The target was a SnoaL-like domain-containing protein from Betaproteobacteria.

Target sequence: MTLDQLICFYNDFAPDSVARFPEFYSADAYFKDPFNEVRGITAIQRIFTHMFGQVAEPRFVVTEKVVDQHGAMLVWEFYFRVRLWGKGKAQVMRGVSHLRFDAEGKVNYHRDYWDTGEELYMKLPGLGTLMRGLRRVLAA

Starting minibinder: SILMEFPALADFVIKVASGEISKDPADKKELLSIVDKMTAALDAGDAEKLKAGFDEFYALRDRLQ

Structure prediction before any mutation:
């Protein structure tokens, strides 16, 4: 498995890609993002299955890479619509994946870095209304 | 997920408002100020100020355990 093959896997990422994680990841791979920290392919597959259930028209695009002897940093954009809001507005989330590889060239370490406020919370309608409701409860 | 931070805040607000966690009016006033800062950050699209508001919330919650 080459890094270019892995980038192609990410760039073609879709719900049916989840079954293919064993082609690219070691059985005991570590995964962390802002909301999850798990080990093992089965747990990783659950995270992405859940994510695909929450979004429509997912499209993952790797835009830059930085590679050395220790691993890779992949800069990406994730395009999607949120299923919970009818037609949903098109959104983009930006992040970086830090990857390390085992001796067989499979990913054994994967950490996603992205800003939850800027990339998610600021893009969700209704949080201001929730906060104003909480203020009323507290001020009463 | 998003539901972990905001539900934690909502639960804490309800408990402070009811007097379950503290009966000191200063604690309620402090939490109200934090909520107002976070609301302003959301309205302004200011992710750094929202994050700072969460830090203040967690510090207050830890103090009042």
């Amino acid at each position: 498995m080459t890094l270019d093959q892995l980038i192609c896997f990410y760039n073609d990422f879709a719900p049916d890609s989840v079954a293919r994680f064993p082609e690219f990841y070691s059985a005991d791979a570590y995964f962390k993002d802002p909301f999850n920290e798990v080990r093992g392919i089965t747990a990783i597959q659950r995270i992405f299955t859940h994510m695909f259930g929450q979004v429509a028209e997912p499209r993952f695009v790797v835009t830059e890479k930085v590679v050395d002897q220790h691993g890779a940093m992949l800069v990406w954009e994730f395009y999607f619509r949120v299923r919970l809001w009818g037609k949903g507005k098109a959104q983009v989330m930006r992040g970086v994946s830090h990857l390390r590889f085992d001796a067989e060239g499979k990913v054994n370490y994967h950490r996603d870095y992205w800003d939850t406020g800027e990339e998610l919370y600021m893009k969700l309608p209704g949080l201001g209304t929730l906060m104003r409701g909480l203020r009323r409860v507290l001020a009463a | 997920s998003i539901l972990m931070e905001f539900p934690a805040l909502a639960d804490f607000v309800i408990k402070v408002a009811s007097g379950e966690i503290s009966k000191d009016p200063a604690d309620k006033k402090e939490l109200l100020s934090i909520v107002d800062k976070m609301t302003a950050a959301l309205d302004a699209g200011d992710a750094e100020k929202l994050k700072a508001g969460f830090d203040e919330f967690y510090a207050l919650r830890d103090r009042l355990q």

All structures and binding outcomes described here were predicted by computation rather than measured.

## Design 1

With V13E, K28I and L32Q swapped in, the binder was predicted to bind about as well as the starting design, which was retained. All three original side chains had rested on target L138, with V13 also meeting target L134 and L32 meeting target R135. The variant could not be placed reliably, so its tolerance of two polar replacements went unexplained.

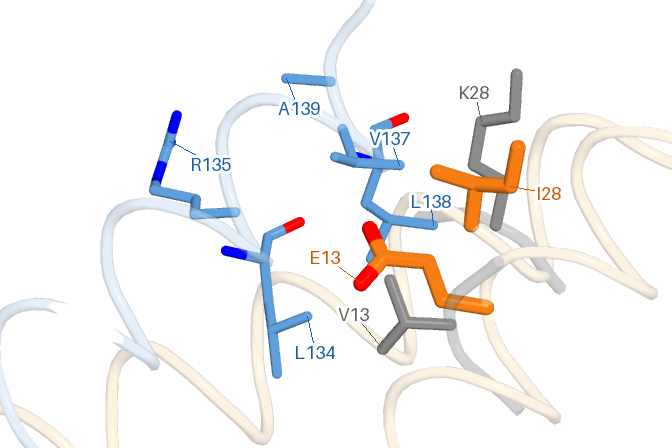
V13E and K28I overlaid on the earlier pose near target L134 and L138, with old side chains gray, new ones orange and target residues blue. Dashes in these pictures mark polar contacts in a single prediction; a bond that most other predictions lack is treated as absent in the text.

## Design 2

Where E5K, F6K and L31D were made, predicted affinity slipped. Binder E5 had hydrogen-bonded to target Y121, F6 had nestled among target Y121, L127, L130 and M131, and L31 had touched target L138. No dependable pose emerged, but charges plausibly suited these nonpolar surfaces poorly.

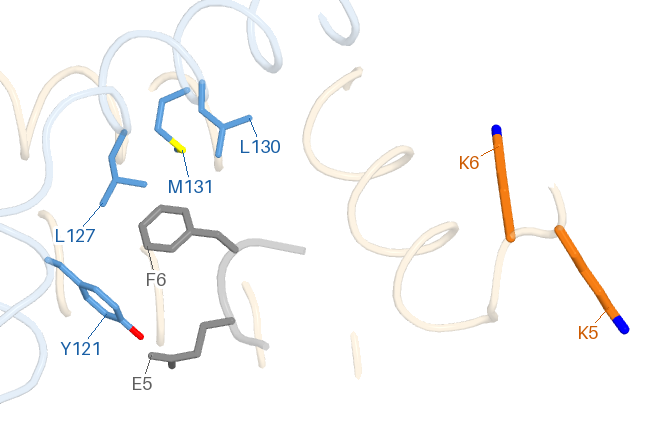
F6K and E5K overlaid on the earlier pose near target Y121, L127, L130 and M131.

## Design 3

Relative to the starting design, S1D, L31M and D43F weakened the modelled association. Binder S1 had grazed target F35, L31 had contacted target L138, and D43 had formed a salt bridge with target R132. Phenylalanine could not supply that charge pair, a possible cost, although the variant's placement was uncertain.

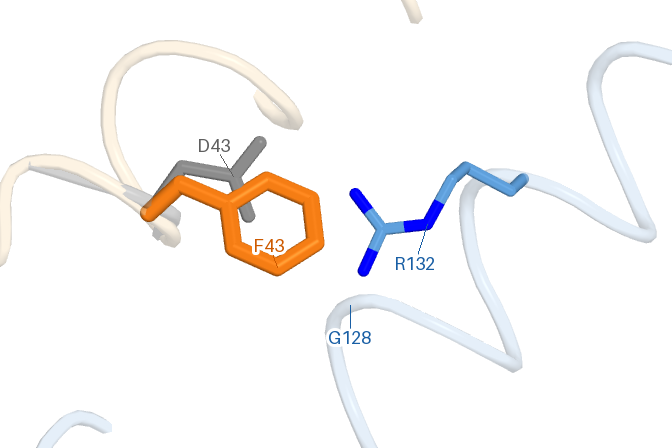
D43F overlaid on the earlier pose near target G128 and R132.

## Design 4

The binder with E5P, V13A and D24N was expected to bind far more avidly, and became the best design so far. Proline gave up the hydrogen bond to target Y121, alanine kept target L134 but released L138, and binder position 24 still made no steady contact.

Meanwhile, binder F6 exchanged target Y121 and M131 for W85, L124 and G126. Proline's restricted backbone and alanine's small size may have let the first helix settle differently, but no substitution was tested alone.

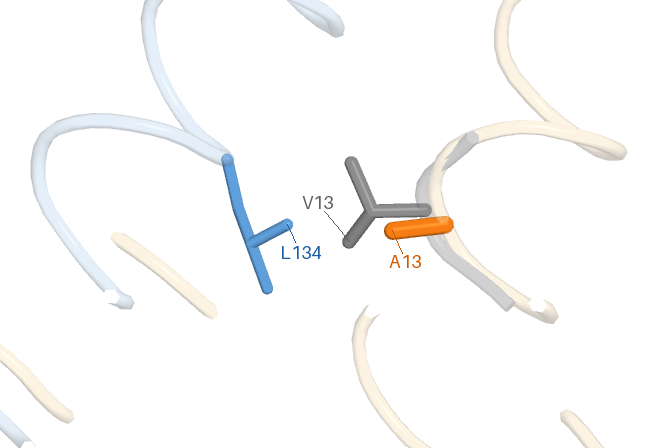
V13A beside target L134, with the old binder laid onto the new pose.

## Design 5

The I2Y, A47N and K51Y variant lost much of its predicted affinity. Binder I2 had only brushed target Q54 and L120, whereas in the third helix A47 had fitted against target G117, E118 and M122, and K51 against target Y121. Bulkier side chains may have crowded these sites, though no reliable pose was available to show it.

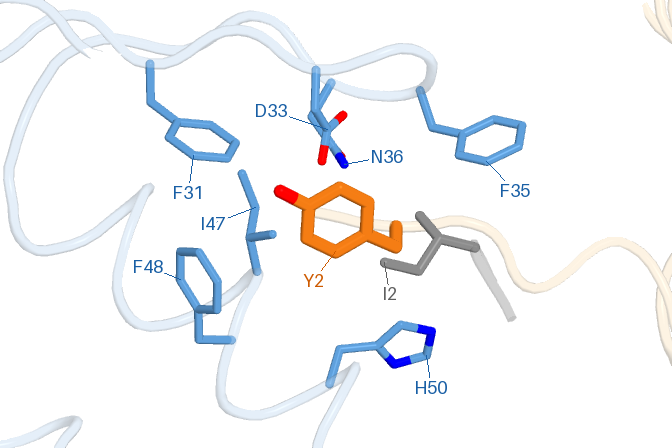
I2Y overlaid on the earlier pose near target D33, F35 and H50.

## Design 6

Swapping in M4Y, A10M and Y58F gave a stronger predicted binder, which replaced design 4 as the best design so far. In the binder's opening loop, M4 had scarcely reached target Q54 and L124. Tyrosine instead lay against target V82, L84 and W85 and hydrogen-bonded to W85, a role suited to a broad ring with a polar tip.

Binder M10 made firmer contact with target L134 than alanine had, while position 58 still only skimmed target Y121. The contacts pointed to Y4 and M10 as likely contributors without separating their effects.

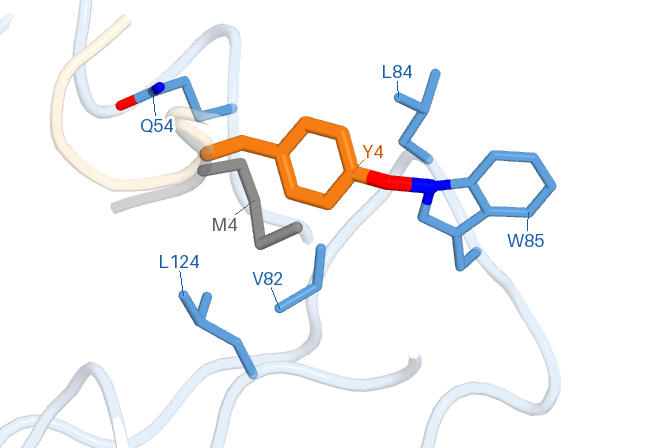
M4Y among target Q54, V82, L84, W85 and L124.

## Design 7

Where Y4S, K28Y and L32E were made, computed affinity fell sharply. The pose was unresolved, but serine was probably too small to cover target V82, L84 and W85. Also at risk were binder K28's hydrogen bond to the backbone of target A140 and binder L32's packing against target R135, L138 and A139.

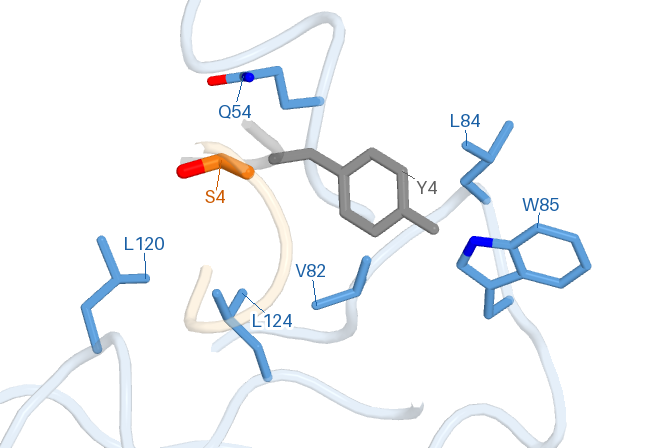
Y4S overlaid on the earlier pose near target V82, L84 and W85.

## Design 8

Relative to the best design so far, I2L, M10E and K28F greatly weakened the predicted association. Binder L2 still met target F35, but E10 hardly reached target L134, a poor partner for a carboxylate. Binder F28 retained target L138 while losing the hydrogen bond to A140. These losses apparently outweighed new contacts from binder Y4 to target L124 and P125.

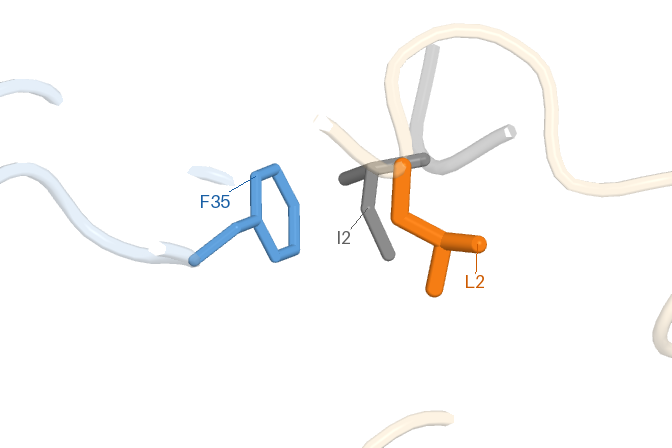
I2L beside target F35.

## Design 9

The binder with K28M, D46F and F54Y was expected to bind far less avidly than design 6. Methionine likewise kept target L138 without bonding to A140, and binder position 46 remained marginal to target M122. Binder F54 had spanned target Y121 and L127, but tyrosine held only Y121, perhaps because its hydroxyl fitted poorly in nonpolar surroundings.

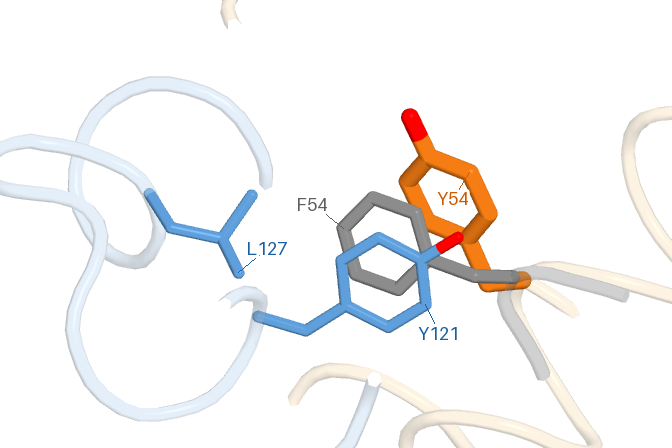
F54Y beside target Y121 and L127.

## Design 10

The P5A, F6V and L31I variant suffered a large loss of modelled affinity. Binder F6 had covered target L124, G126, L127 and L130, whereas valine reached only L127. Binder position 5 shifted from target L124 to Y121, and I31 kept target L138. Losing both the ring and proline's rigidity may have unseated the start of the first helix.

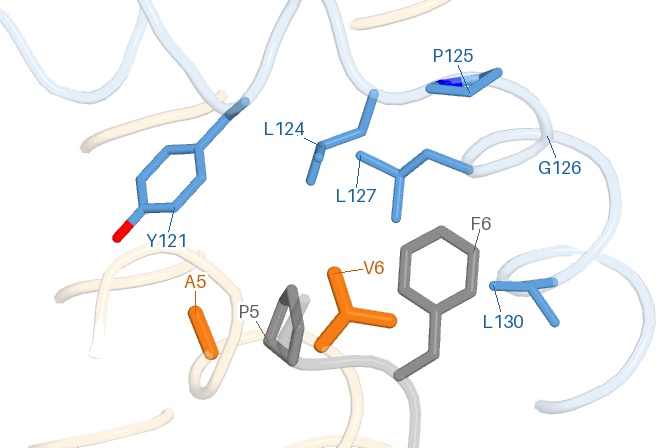
F6V and P5A near target Y121, L124, L127 and L130.

## Design 11

With L3N, M10W and G45Y swapped in, the binder ended up weaker in the prediction. Binder L3 had lain against target M51 and L120, but asparagine moved to target F35. Binder W10 spread over target L130, G133, L134 and V137, and Y45 engaged target M122. This added contact may not have repaid the loss of leucine's nonpolar fit.

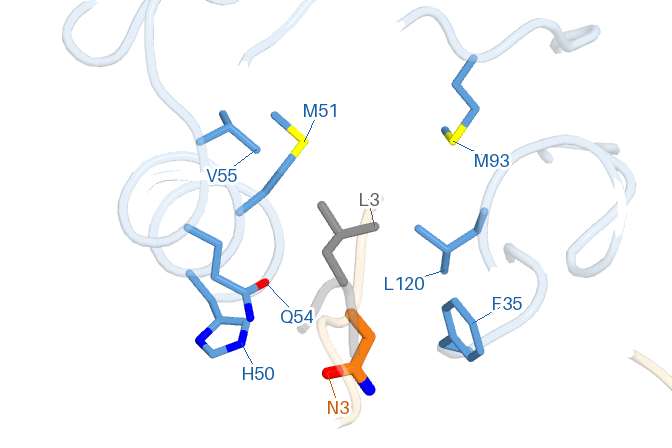
L3N near target F35, M51 and L120.

## Design 12

Where V16Y, F57Y and F58Y were made, predicted affinity dropped steeply. Binder V16 had rested on target L138, while F57 and F58 had only grazed target L134 and Y121, respectively. Because design 4 had accommodated Y58, excess bulk at position 16 or a hydroxyl at 57 seemed likelier causes, although no trustworthy pose supported either.

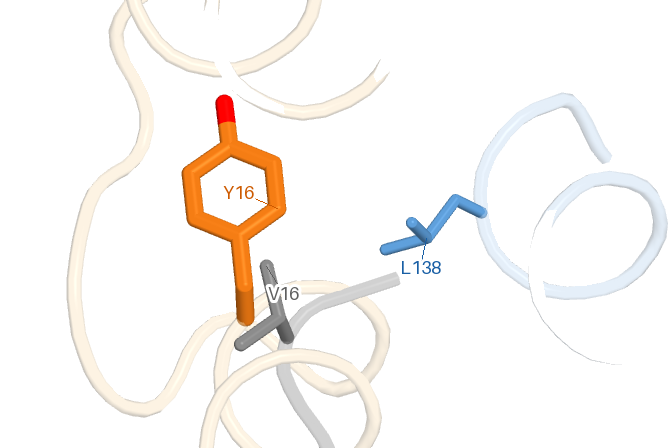
V16Y overlaid on the earlier pose beside target L138.

## Design 13

Relative to the best design so far, P5I, A17V and L31S weakened the computed association. Binder I5 left target L124 and only brushed L120 and Y121. Binder V17 kept target V137 and L138, and S31 kept L138, though with less nonpolar surface to offer. The opening loop also changed partners, with binder Y4 losing target L84, possibly because proline no longer constrained the adjoining backbone.

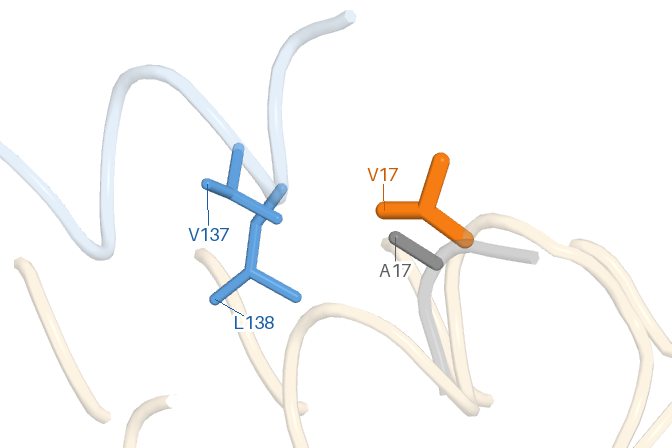
A17V beside target V137 and L138.

## Design 14

The binder with M38V, D46L and L50G was expected to bind less avidly than design 6. Binder V38 preserved contact with target M131, and position 46 stayed peripheral. Binder L50 had pressed against target Y121, M122 and L127, but glycine, lacking a side chain, barely reached the first two. It probably left a gap and may have loosened the third helix.

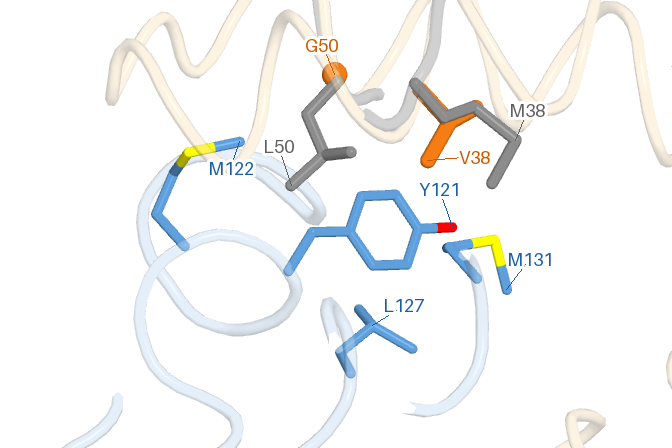
L50G and M38V near target Y121, M122, L127 and M131.

## Design 15

The Y4K, L31M and A47E variant lost a great deal of predicted affinity. Lysine abandoned target V82, L84 and W85 for hydrogen bonds to target N36 and the F35 backbone, while methionine kept target L138. Glutamate lost alanine's contact with target G117 and brought a negative charge close to target E118. Both lost aromatic packing and repulsion were plausible causes.

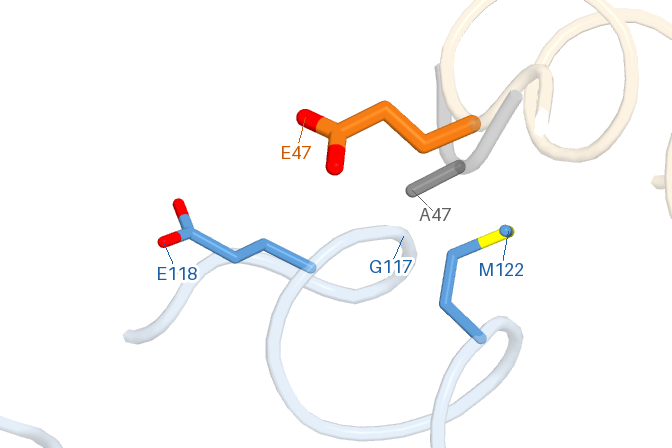
A47E near target G117, E118 and M122.

## Design 16

Swapping in F6E, L32E and V35A left a far weaker predicted binder. Of phenylalanine's four partners, binder E6 retained only target L130, while binder E32 kept target R135 and L138 but lost A139. Binder V35 had bridged target M131, L134, R135 and L138, whereas alanine merely skimmed M131. Nonpolar packing thus thinned on two helices, which probably explained the decline.

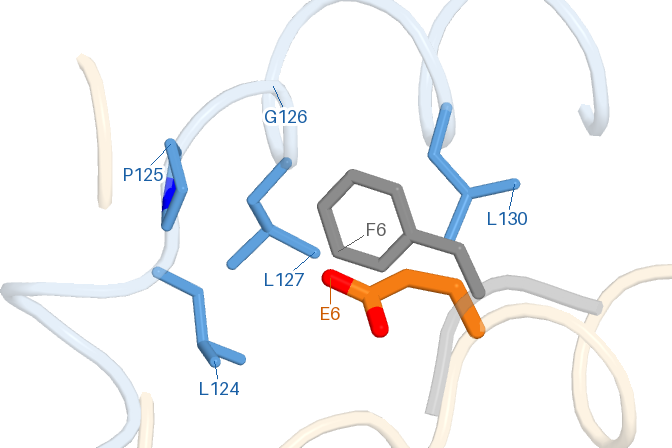
F6E near target L124, G126, L127 and L130.

## What the predictions favored

The best design overall was design 6, which carried M4Y, E5P, A10M, V13A, D24N and Y58F and was predicted to bind far better than the start.

Final sequence: SILYPFPALMDFAIKVASGEISKNPADKKELLSIVDKMTAALDAGDAEKLKAGFDEFFALRDRLQ

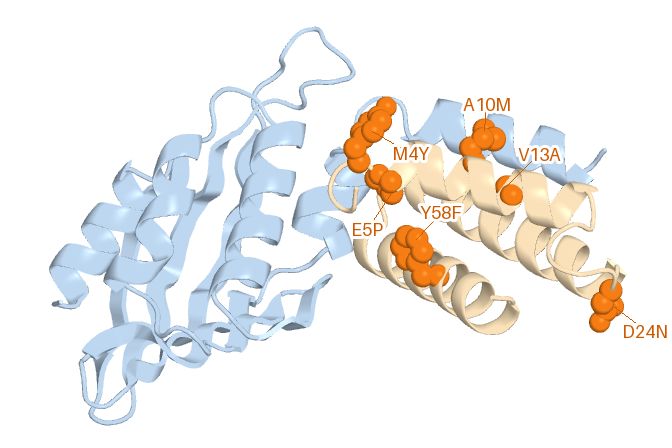
The final complex, with the target pale blue, the binder pale orange and side chains differing from the start as orange spheres.

The predictions favored a largely nonpolar binding face, although each preference was inferred from grouped substitutions. Near the binder's amino terminus, this meant leucine at 3 for target M51 and L120, tyrosine at 4 for target V82, L84 and W85, and proline at 5 with phenylalanine at 6 for the target surface from L124 to L130.

Along the target helix from M131 to L138, the preferred binder offered methionine at 10, compact side chains at 13, 16 and 17, and nonpolar ones at 31, 32, 35 and 38. Binder K28 added a hydrogen bond to target A140, and binder D36 a salt bridge to target R135. In the third helix, a small residue at 47 and hydrophobic ones at 50 and 54 covered target G117, Y121, M122 and L127.

The predictions argued against charges at binder positions 4, 6 and 10, an acid facing target E118, shrinking binder V35 or L50, and giving up binder P5 or the K28 hydrogen bond.